Engineer: The surface our nanobody covers is a helical stretch and the neighbouring strands of a YCII-related domain-containing protein from Actinomycetota.

The target sequence is: MKYLVLLIGDGELPNWNTMTPDEQAAVMQQFEQFDAACRERDGVKIEAGEALSGPSTTTTLRTRGGKLSVTEGPYAEVIEGLGGFYLVESPDLDTLLELLAILPAYDMQIQPAVDPYE

The starting nanobody is: QVQLVESGGGLVQAGGSLRLSCAASGSLSSVGMMGWYRQAPGKERELVAAIRLSDGGTYYADSVKGRFTISRDNAKNTVYLQMNSLKPEDTAVYYCAAFDLRPLLVYWGQGTQVTVSS

Predicted complex (target, then binder):
Amino acid sequence: MKYLVLLIGDGELPNWNTMTPDEQAAVMQQFEQFDAACRERDGVKIEAGEALSGPSTTTTLRTRGGKLSVTEGPYAEVIEGLGGFYLVESPDLDTLLELLAILPAYDMQIQPAVDPYE
Amino acid sequence: QVQLVESGGGLVQAGGSLRLSCAASGSLSSVGMMGWYRQAPGKERELVAAIRLSDGGTYYADSVKGRFTISRDNAKNTVYLQMNSLKPEDTAVYYCAAFDLRPLLVYWGQGTQVTVSS
């Protein structure tokens, strides 16, 4: 099953820009370990991932009463913290959560994807 | 999307030097740190050196401190690893890696072989 993983906040992590190079290198090692663990785990594959630009670059499109509305900025305040995503194939949620625990303790939202044609 | 291309690997005698290059292309605005990993046969992948793109702060593994120097050329979006006083233990495939600031996604090059003969 595919899962959309949204990295939606830093939680209790210090700001990246305040970290020393040694602290940043430790974070780099956590991401390398996550990548390696996913590659070694049967039924797990990172299908896609992207870093997203900051909230000032967002555009929100709405339609209400047949009228289209375009505004600059994110849909909701909580999405201001959205910095990236993964699309991950995993046999189940528990397996994916185990692997995601290797990453730094970001706030994440995990949602199963569905094939609307099956 | 970040593509990384390594070059500069090869065969060298112990005590010799090599300079690795990693040319980065694509969407680089969110890349905060770049570095070099290595993997010898039968060993785990090891972070060797990293450089923070914002201010040039560096990290080195203890095994290479004083012998290896990471540097960058901002005009060419290229990161270098100068490897001096090479030892047979430095024999490995060397991989360039790039990390986004948020989220911390890893982009990998294809690797370049370094072989140090005794």

Analyst: All structures and binding changes here are computed, not measured at the bench. Numbering runs sequentially along each chain, without an antibody scheme, and every swap is in the binder.

Engineer: Thr58, in CDR2, only grazes target Pro21. My colleague thinks Thr58Ile binds more poorly than the starting design. Is that true?

Analyst: Probably, going by the prediction. The design has no reliable pose, and so light a contact doesn't explain a loss. The starting design remains the incumbent, our best so far.

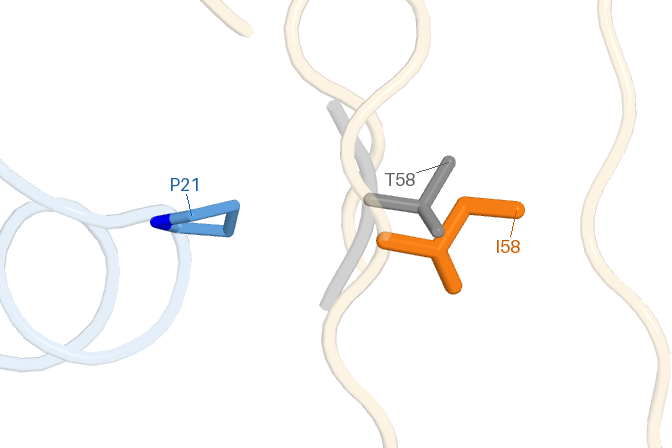
Thr58Ile beside target Pro21, with the old side chain gray, the new one orange and target residues blue. Here and below, any dashes link polar atoms that lie close in one sampled model; only those that persist from model to model count as bonds in the text.

Engineer: Next door, Tyr59 rests on the target's helical Asp22 and Ala25. Is Tyr59Arg a stronger or weaker binder than the incumbent?

Analyst: Weaker, as modelled, with no dependable pose. Arginine could in principle pair with the aspartate, but the flat ring may fit this helix better. Tyrosine stays.

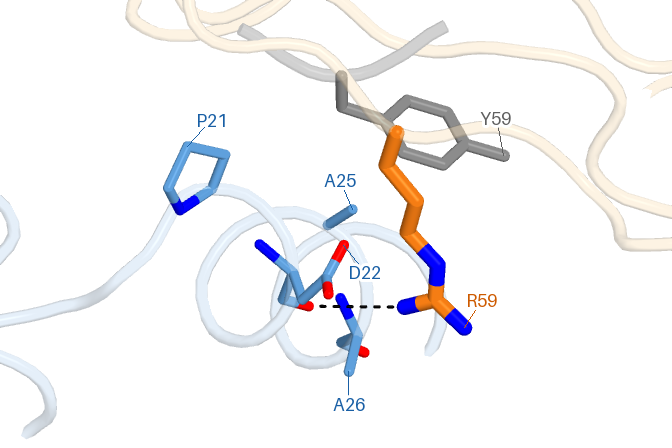
Tyr59Arg with target Pro21, Asp22, Ala25 and Ala26.

Engineer: Can I order Tyr59Lys, replacing that same ring over target Asp22 and Ala25, without worrying about losing binding?

Analyst: No, predicted binding drops, so we keep the incumbent. The pose is uncertain again, and the two results suggest that positive charge cannot replace the ring's packing.

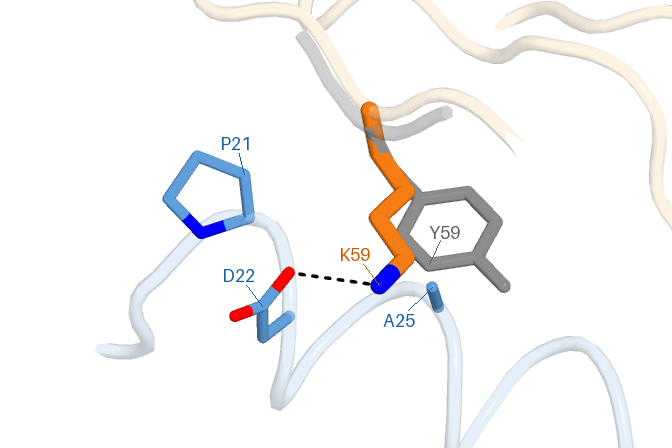
Tyr59Lys with target Pro21, Asp22 and Ala25.

Engineer: In CDR3, Leu104 lies against target Phe31. Will the target be bound less tightly after Leu104Trp?

Analyst: No, more tightly in the prediction, making this the incumbent. Tryptophan keeps target Phe31 and reaches Leu7, Glu50, Ala51, Gly84 and Tyr86 on the strands. Its broad ring plausibly fills space between helix and sheet. Binder Met33 and Val106 also gain helix contacts, while Asp100 and Leu105 lose target Ala51 and Gly49, respectively.

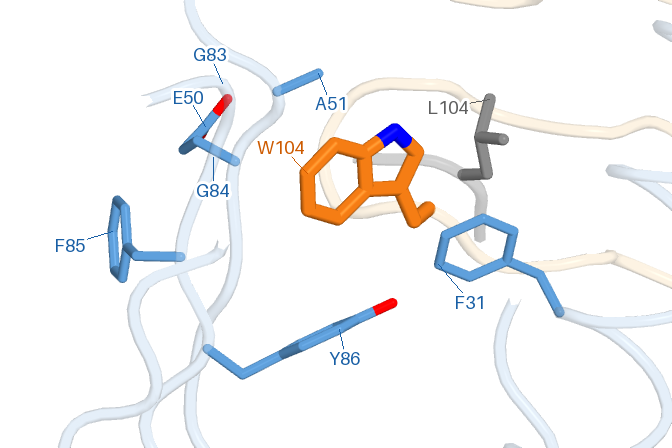
Leu104Trp, with the old binder laid onto the new pose, among target Phe31, Glu50, Ala51, Gly84 and Tyr86.

Engineer: With Trp104 in place, binder Thr58 brushes target Pro21 and Asp22. My colleague expects Thr58Ile to bind more poorly here. Do you agree?

Analyst: No, computed binding is comparable. Isoleucine skims the same two residues, apparently adding little at this edge. The incumbent keeps threonine.

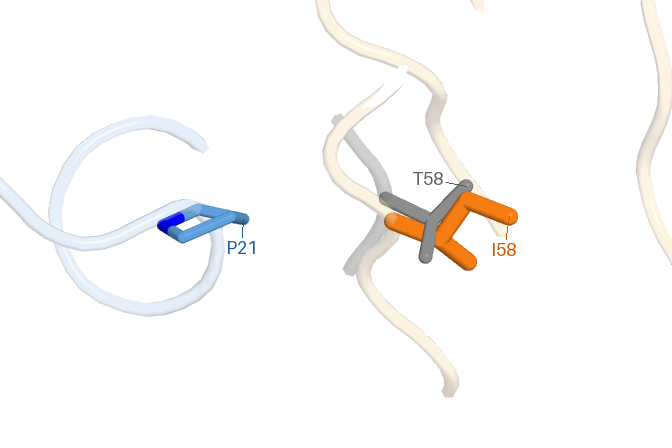
Thr58Ile in the Trp104 background, near target Pro21.

Engineer: Binder Tyr59 still covers target Asp22 and Ala25. Is Tyr59Arg stronger or weaker than this incumbent?

Analyst: It is predicted to be far weaker, and we leave it behind. No trustworthy pose emerges. The ring seems to matter even with tryptophan in CDR3.

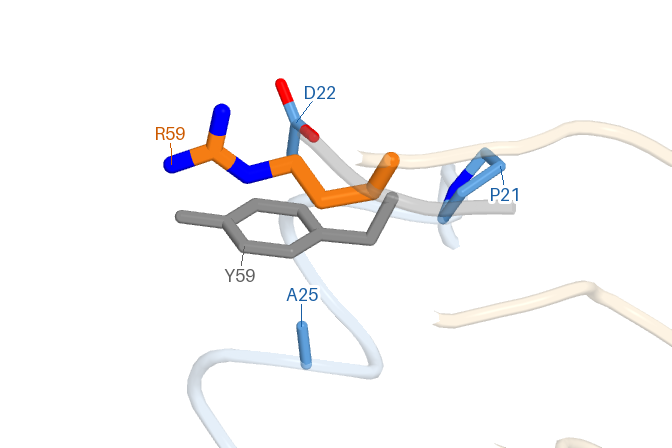
Tyr59Arg in the Trp104 background, with target Pro21, Asp22 and Ala25.

Engineer: Trp104 spans target Phe31 and the strands, while its CDR3 neighbour Val106 meets target Met28 and Glu32. Can I safely order Trp104Val with Val106Lys?

Analyst: No, expected binding falls steeply, so the incumbent stands. The design cannot be placed reliably. Valine may leave a cavity and lysine may disturb the helix packing, but their effects can't be separated.

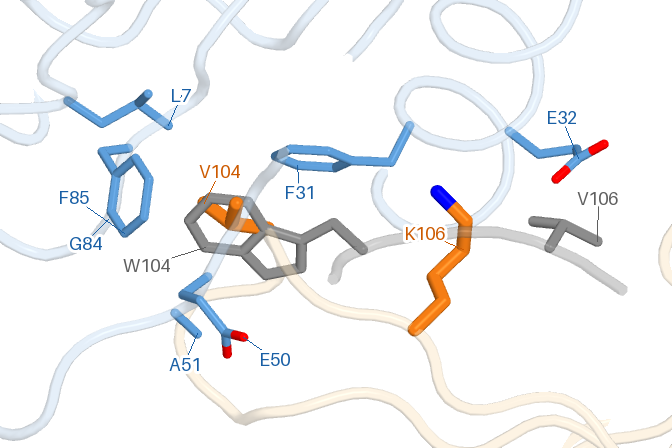
Trp104Val and Val106Lys with target Leu7, Phe31, Glu32, Glu50 and Ala51.

Engineer: Phe99, in CDR3, nestles among target Trp16, Val27, Met28 and Phe31. Will the target be held less tightly after Phe99Leu?

Analyst: Yes, far less tightly, as modelled. There is no clear pose, but leucine, although hydrophobic, probably lacks the reach and aromatic face this patch suits. Phenylalanine stays.

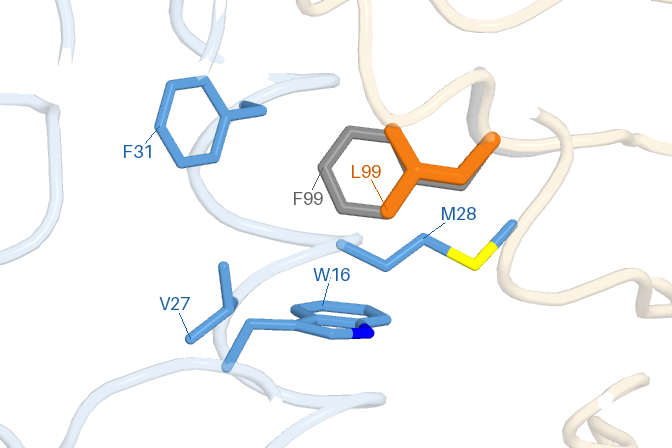
Phe99Leu laid onto the earlier pose, with target Trp16, Val27, Met28 and Phe31.

Engineer: Gly32Asp changes a CDR1 residue just touching target Trp16, and Phe99His changes the ring in that hydrophobic patch. Is my colleague correct that together they bind more poorly?

Analyst: Yes, the predicted loss is large, and neither is kept. The pose is unresolved. Both put polar groups near a greasy surface, which could be costly, though either might be responsible.

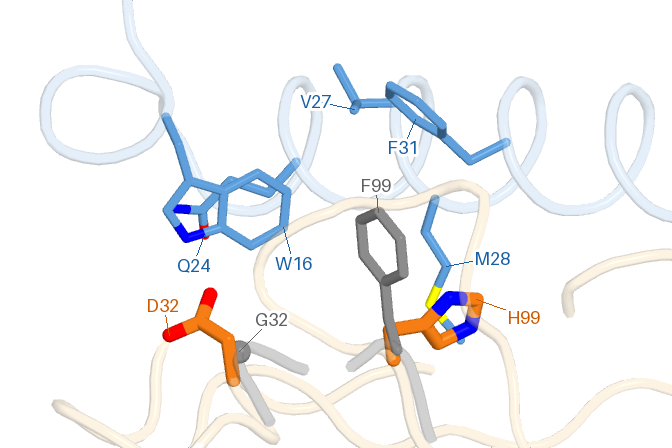
Gly32Asp and Phe99His laid onto the earlier pose, with target Trp16, Gln24, Val27, Met28 and Phe31.

Engineer: Binder Gly32 grazes target Trp16, and Gly57 in CDR2 grazes target Pro21. Is Gly32Ala with Gly57Arg stronger or weaker?

Analyst: Much weaker by computation, with no settled pose, so both glycines stay. Their faint contacts don't explain it. Perhaps one of the loops needs glycine's small size or backbone freedom.

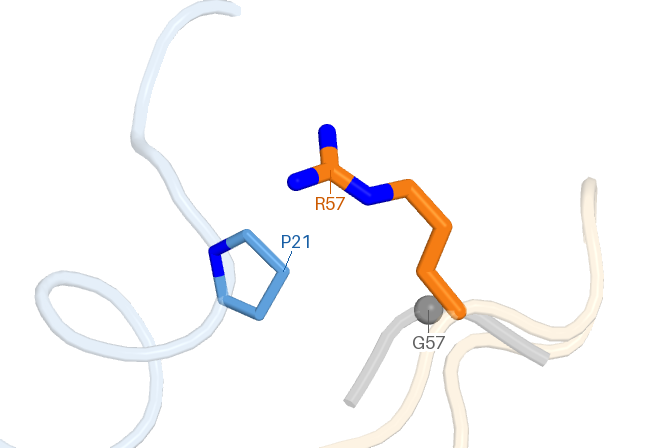
Gly57Arg near target Pro21.

Engineer: Back to binder Phe99, against target Trp16, Val27, Met28 and Phe31. Can I order Phe99Trp without losing binding?

Analyst: No, binding is expected to drop sharply, and the incumbent holds. Without a reliable pose, crowding is only a guess. Since leucine also fares badly, the patch seems to favor phenylalanine's particular size and shape.

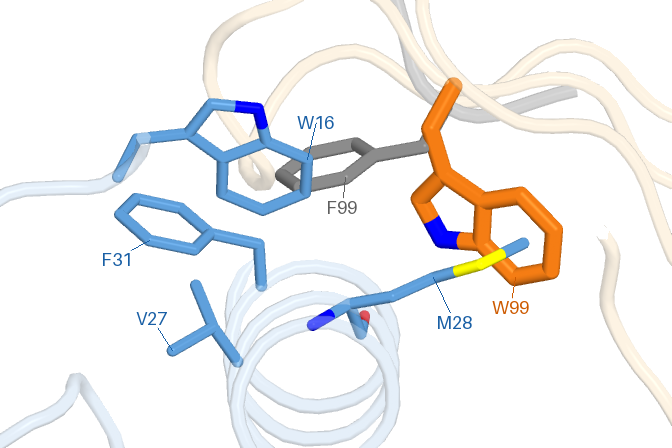
Phe99Trp laid onto the earlier pose, with target Trp16, Val27, Met28 and Phe31.

Engineer: Arg52, in CDR2, leans on target Pro21 and hydrogen-bonds to Gln24 and the Met19 backbone. Binder Trp104 bridges helix and strands. Will Arg52Val with Trp104Leu loosen binding?

Analyst: Yes, predicted binding is weaker, so neither carries forward. Valine keeps only target Pro21, while leucine keeps Phe31, Glu50, Gly84 and Tyr86 but loses Leu7 and Ala51. Binder Phe99 also loses target Trp16 and Val27. A salt bridge gained between binder Arg102 and target Asp10 apparently cannot compensate.

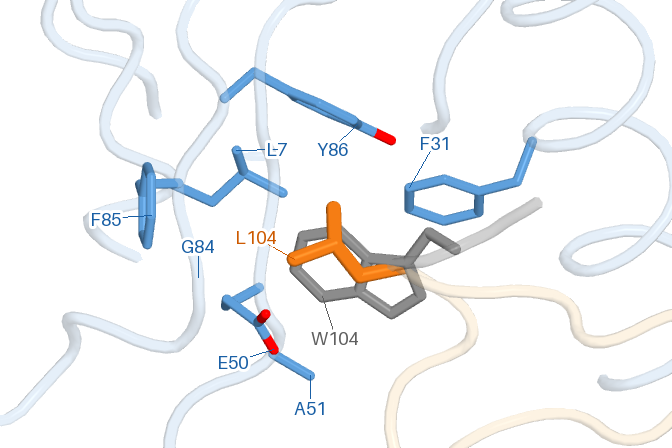
Trp104Leu with target Leu7, Phe31, Glu50, Ala51, Gly84 and Tyr86.

Engineer: In the incumbent's CDR3, Arg102 forms a salt bridge with target Glu50, part of the patch under Trp104. My colleague suspects Arg102Ser with Trp104Ser binds more poorly. Your opinion?

Analyst: The prediction agrees, by a wide margin, and the incumbent stays. No firm pose results. Two small serines presumably give up both charge pairing and packing, in unknown shares.

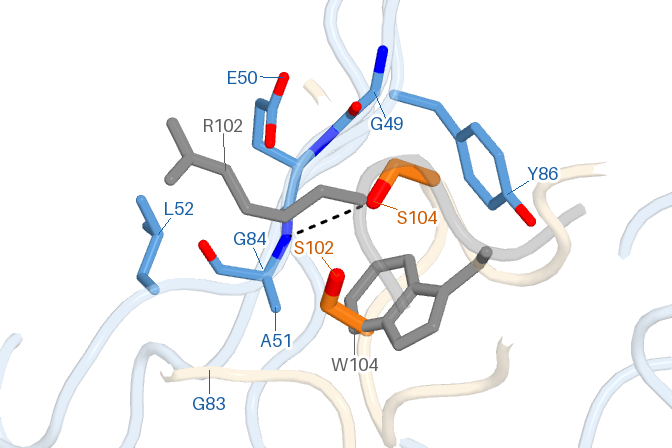
Arg102Ser and Trp104Ser with target Gly49, Glu50, Ala51, Gly84 and Tyr86.

Engineer: Met33, in CDR1, lies along target Pro21, Gln24, Ala25 and Met28. Is Met33Val stronger or weaker when combined with Arg102Thr, which replaces target Glu50's partner?

Analyst: Far weaker in the model, so we take neither. The pose is uncertain. Short, branched valine may not follow the helix as methionine does, but losing the salt bridge could also contribute.

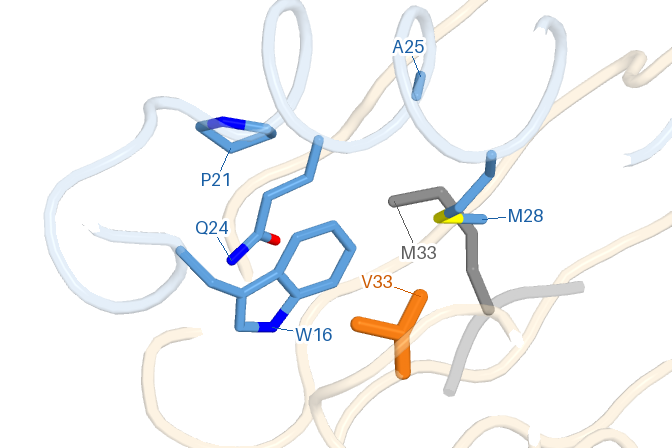
Met33Val with target Trp16, Pro21, Gln24, Ala25 and Met28.

Engineer: Can I order Arg52Lys without worry, given arginine's hydrogen bonds to target Met19 and Gln24?

Analyst: Yes, binding is predicted to hold steady, though the incumbent is unchanged. Lysine keeps the bond to the target's Met19 backbone and rests against Pro21 and Gln24. The hydrogen bond to Gln24 thus looks dispensable in this setting.

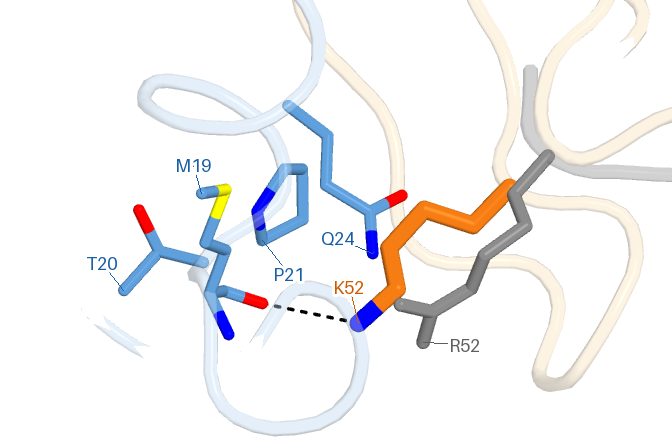
Arg52Lys with target Met19, Thr20, Pro21 and Gln24.

Engineer: Leu101, in CDR3, sits against target Trp16. Will the target be bound less tightly after Leu101Trp?

Analyst: Yes, much less tightly, as computed, so leucine stays. The new residue makes a backbone hydrogen bond to target Trp16 and touches Ser53. However, binder Phe99 loses target Trp16 and Val27, binder Arg52 loses its bond to target Gln24, and binder Arg45 nears the like-charged target Arg39. The extra bulk seems to displace better contacts.

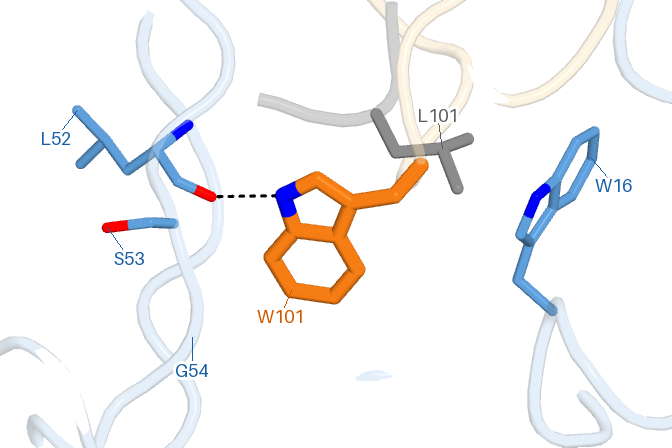
Leu101Trp, with the old binder laid onto the new pose, near target Trp16, Leu52, Ser53 and Gly54.

Engineer: In CDR2, Arg52 engages target Met19, Pro21 and Gln24, while Ser54 has no consistent partner. My colleague thinks Arg52Ser with Ser54Thr binds more poorly. Is that so?

Analyst: No, it is predicted to bind more strongly and becomes the incumbent. Serine hydrogen-bonds to target Gln24, threonine lightly meets target Trp16, Asn17 and Gln24, and binder Met33 loses target Pro21. Compact hydroxyl side chains may let the loop settle closer, but neither swap can be credited alone.

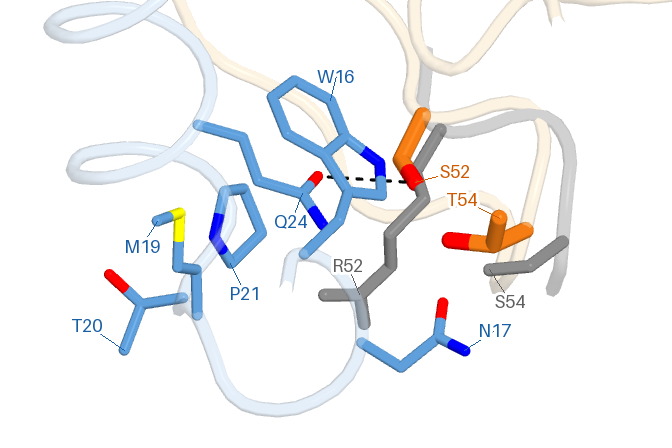
Arg52Ser and Ser54Thr with target Trp16, Asn17, Met19, Pro21 and Gln24.

Engineer: Pro103, in CDR3, presses against target Gly49. Is Pro103Asp stronger or weaker than the new incumbent?

Analyst: Far stronger in the prediction, and we keep it. Aspartate only brushes target Gly49, but binder Arg102 gains a backbone-to-backbone hydrogen bond with target Ala51. Removing proline's constraint may free the loop to pair with that strand.

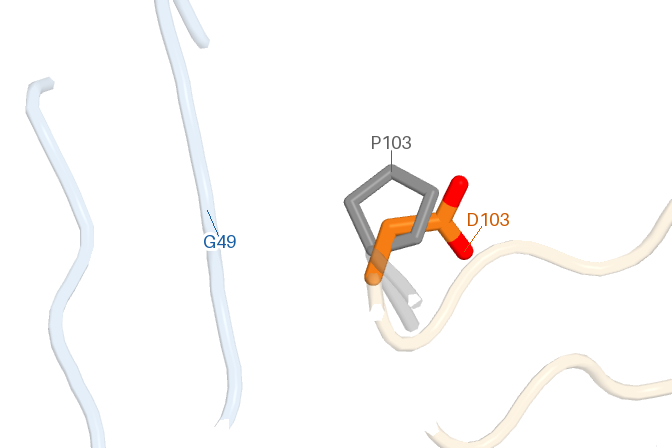
Pro103Asp beside target Gly49.

Engineer: Which design is best overall?

Analyst: The one carrying Arg52Ser, Ser54Thr, Pro103Asp and Leu104Trp. It has a confidently modelled interface and is predicted to bind far better than the start.

Its sequence is: QVQLVESGGGLVQAGGSLRLSCAASGSLSSVGMMGWYRQAPGKERELVAAISLTDGGTYYADSVKGRFTISRDNAKNTVYLQMNSLKPEDTAVYYCAAFDLRDWLVYWGQGTQVTVSS

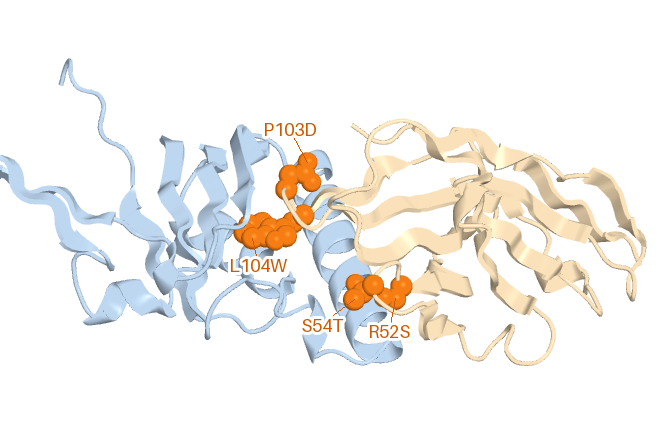
The whole final complex, with the target pale blue, the binder pale orange and side chains that differ from the start as orange spheres.

Engineer: So what does this target want from a binder?

Analyst: The predictions favor three aromatic anchors on the binder: Trp104 between target Phe31 and the strands, Phe99 in the hydrophobic patch around target Trp16 and Met28, and Tyr59 over target Asp22 and Ala25. Binder Met33, Leu101 and Val106 supply the surrounding packing. They also favor the small hydroxyl pair Ser52 and Thr54, which in the final model hydrogen-bond to target Gln24 and Trp16, and aspartate over proline at 103, probably for the backbone's sake.

They argue against positive residues at binder position 59, a smaller or larger side chain at 99, shrinking 104 and tryptophan at 101. Replacing binder Gly32, Met33, Gly57, Arg102 or Val106 also looks risky, though that evidence comes only from paired swaps.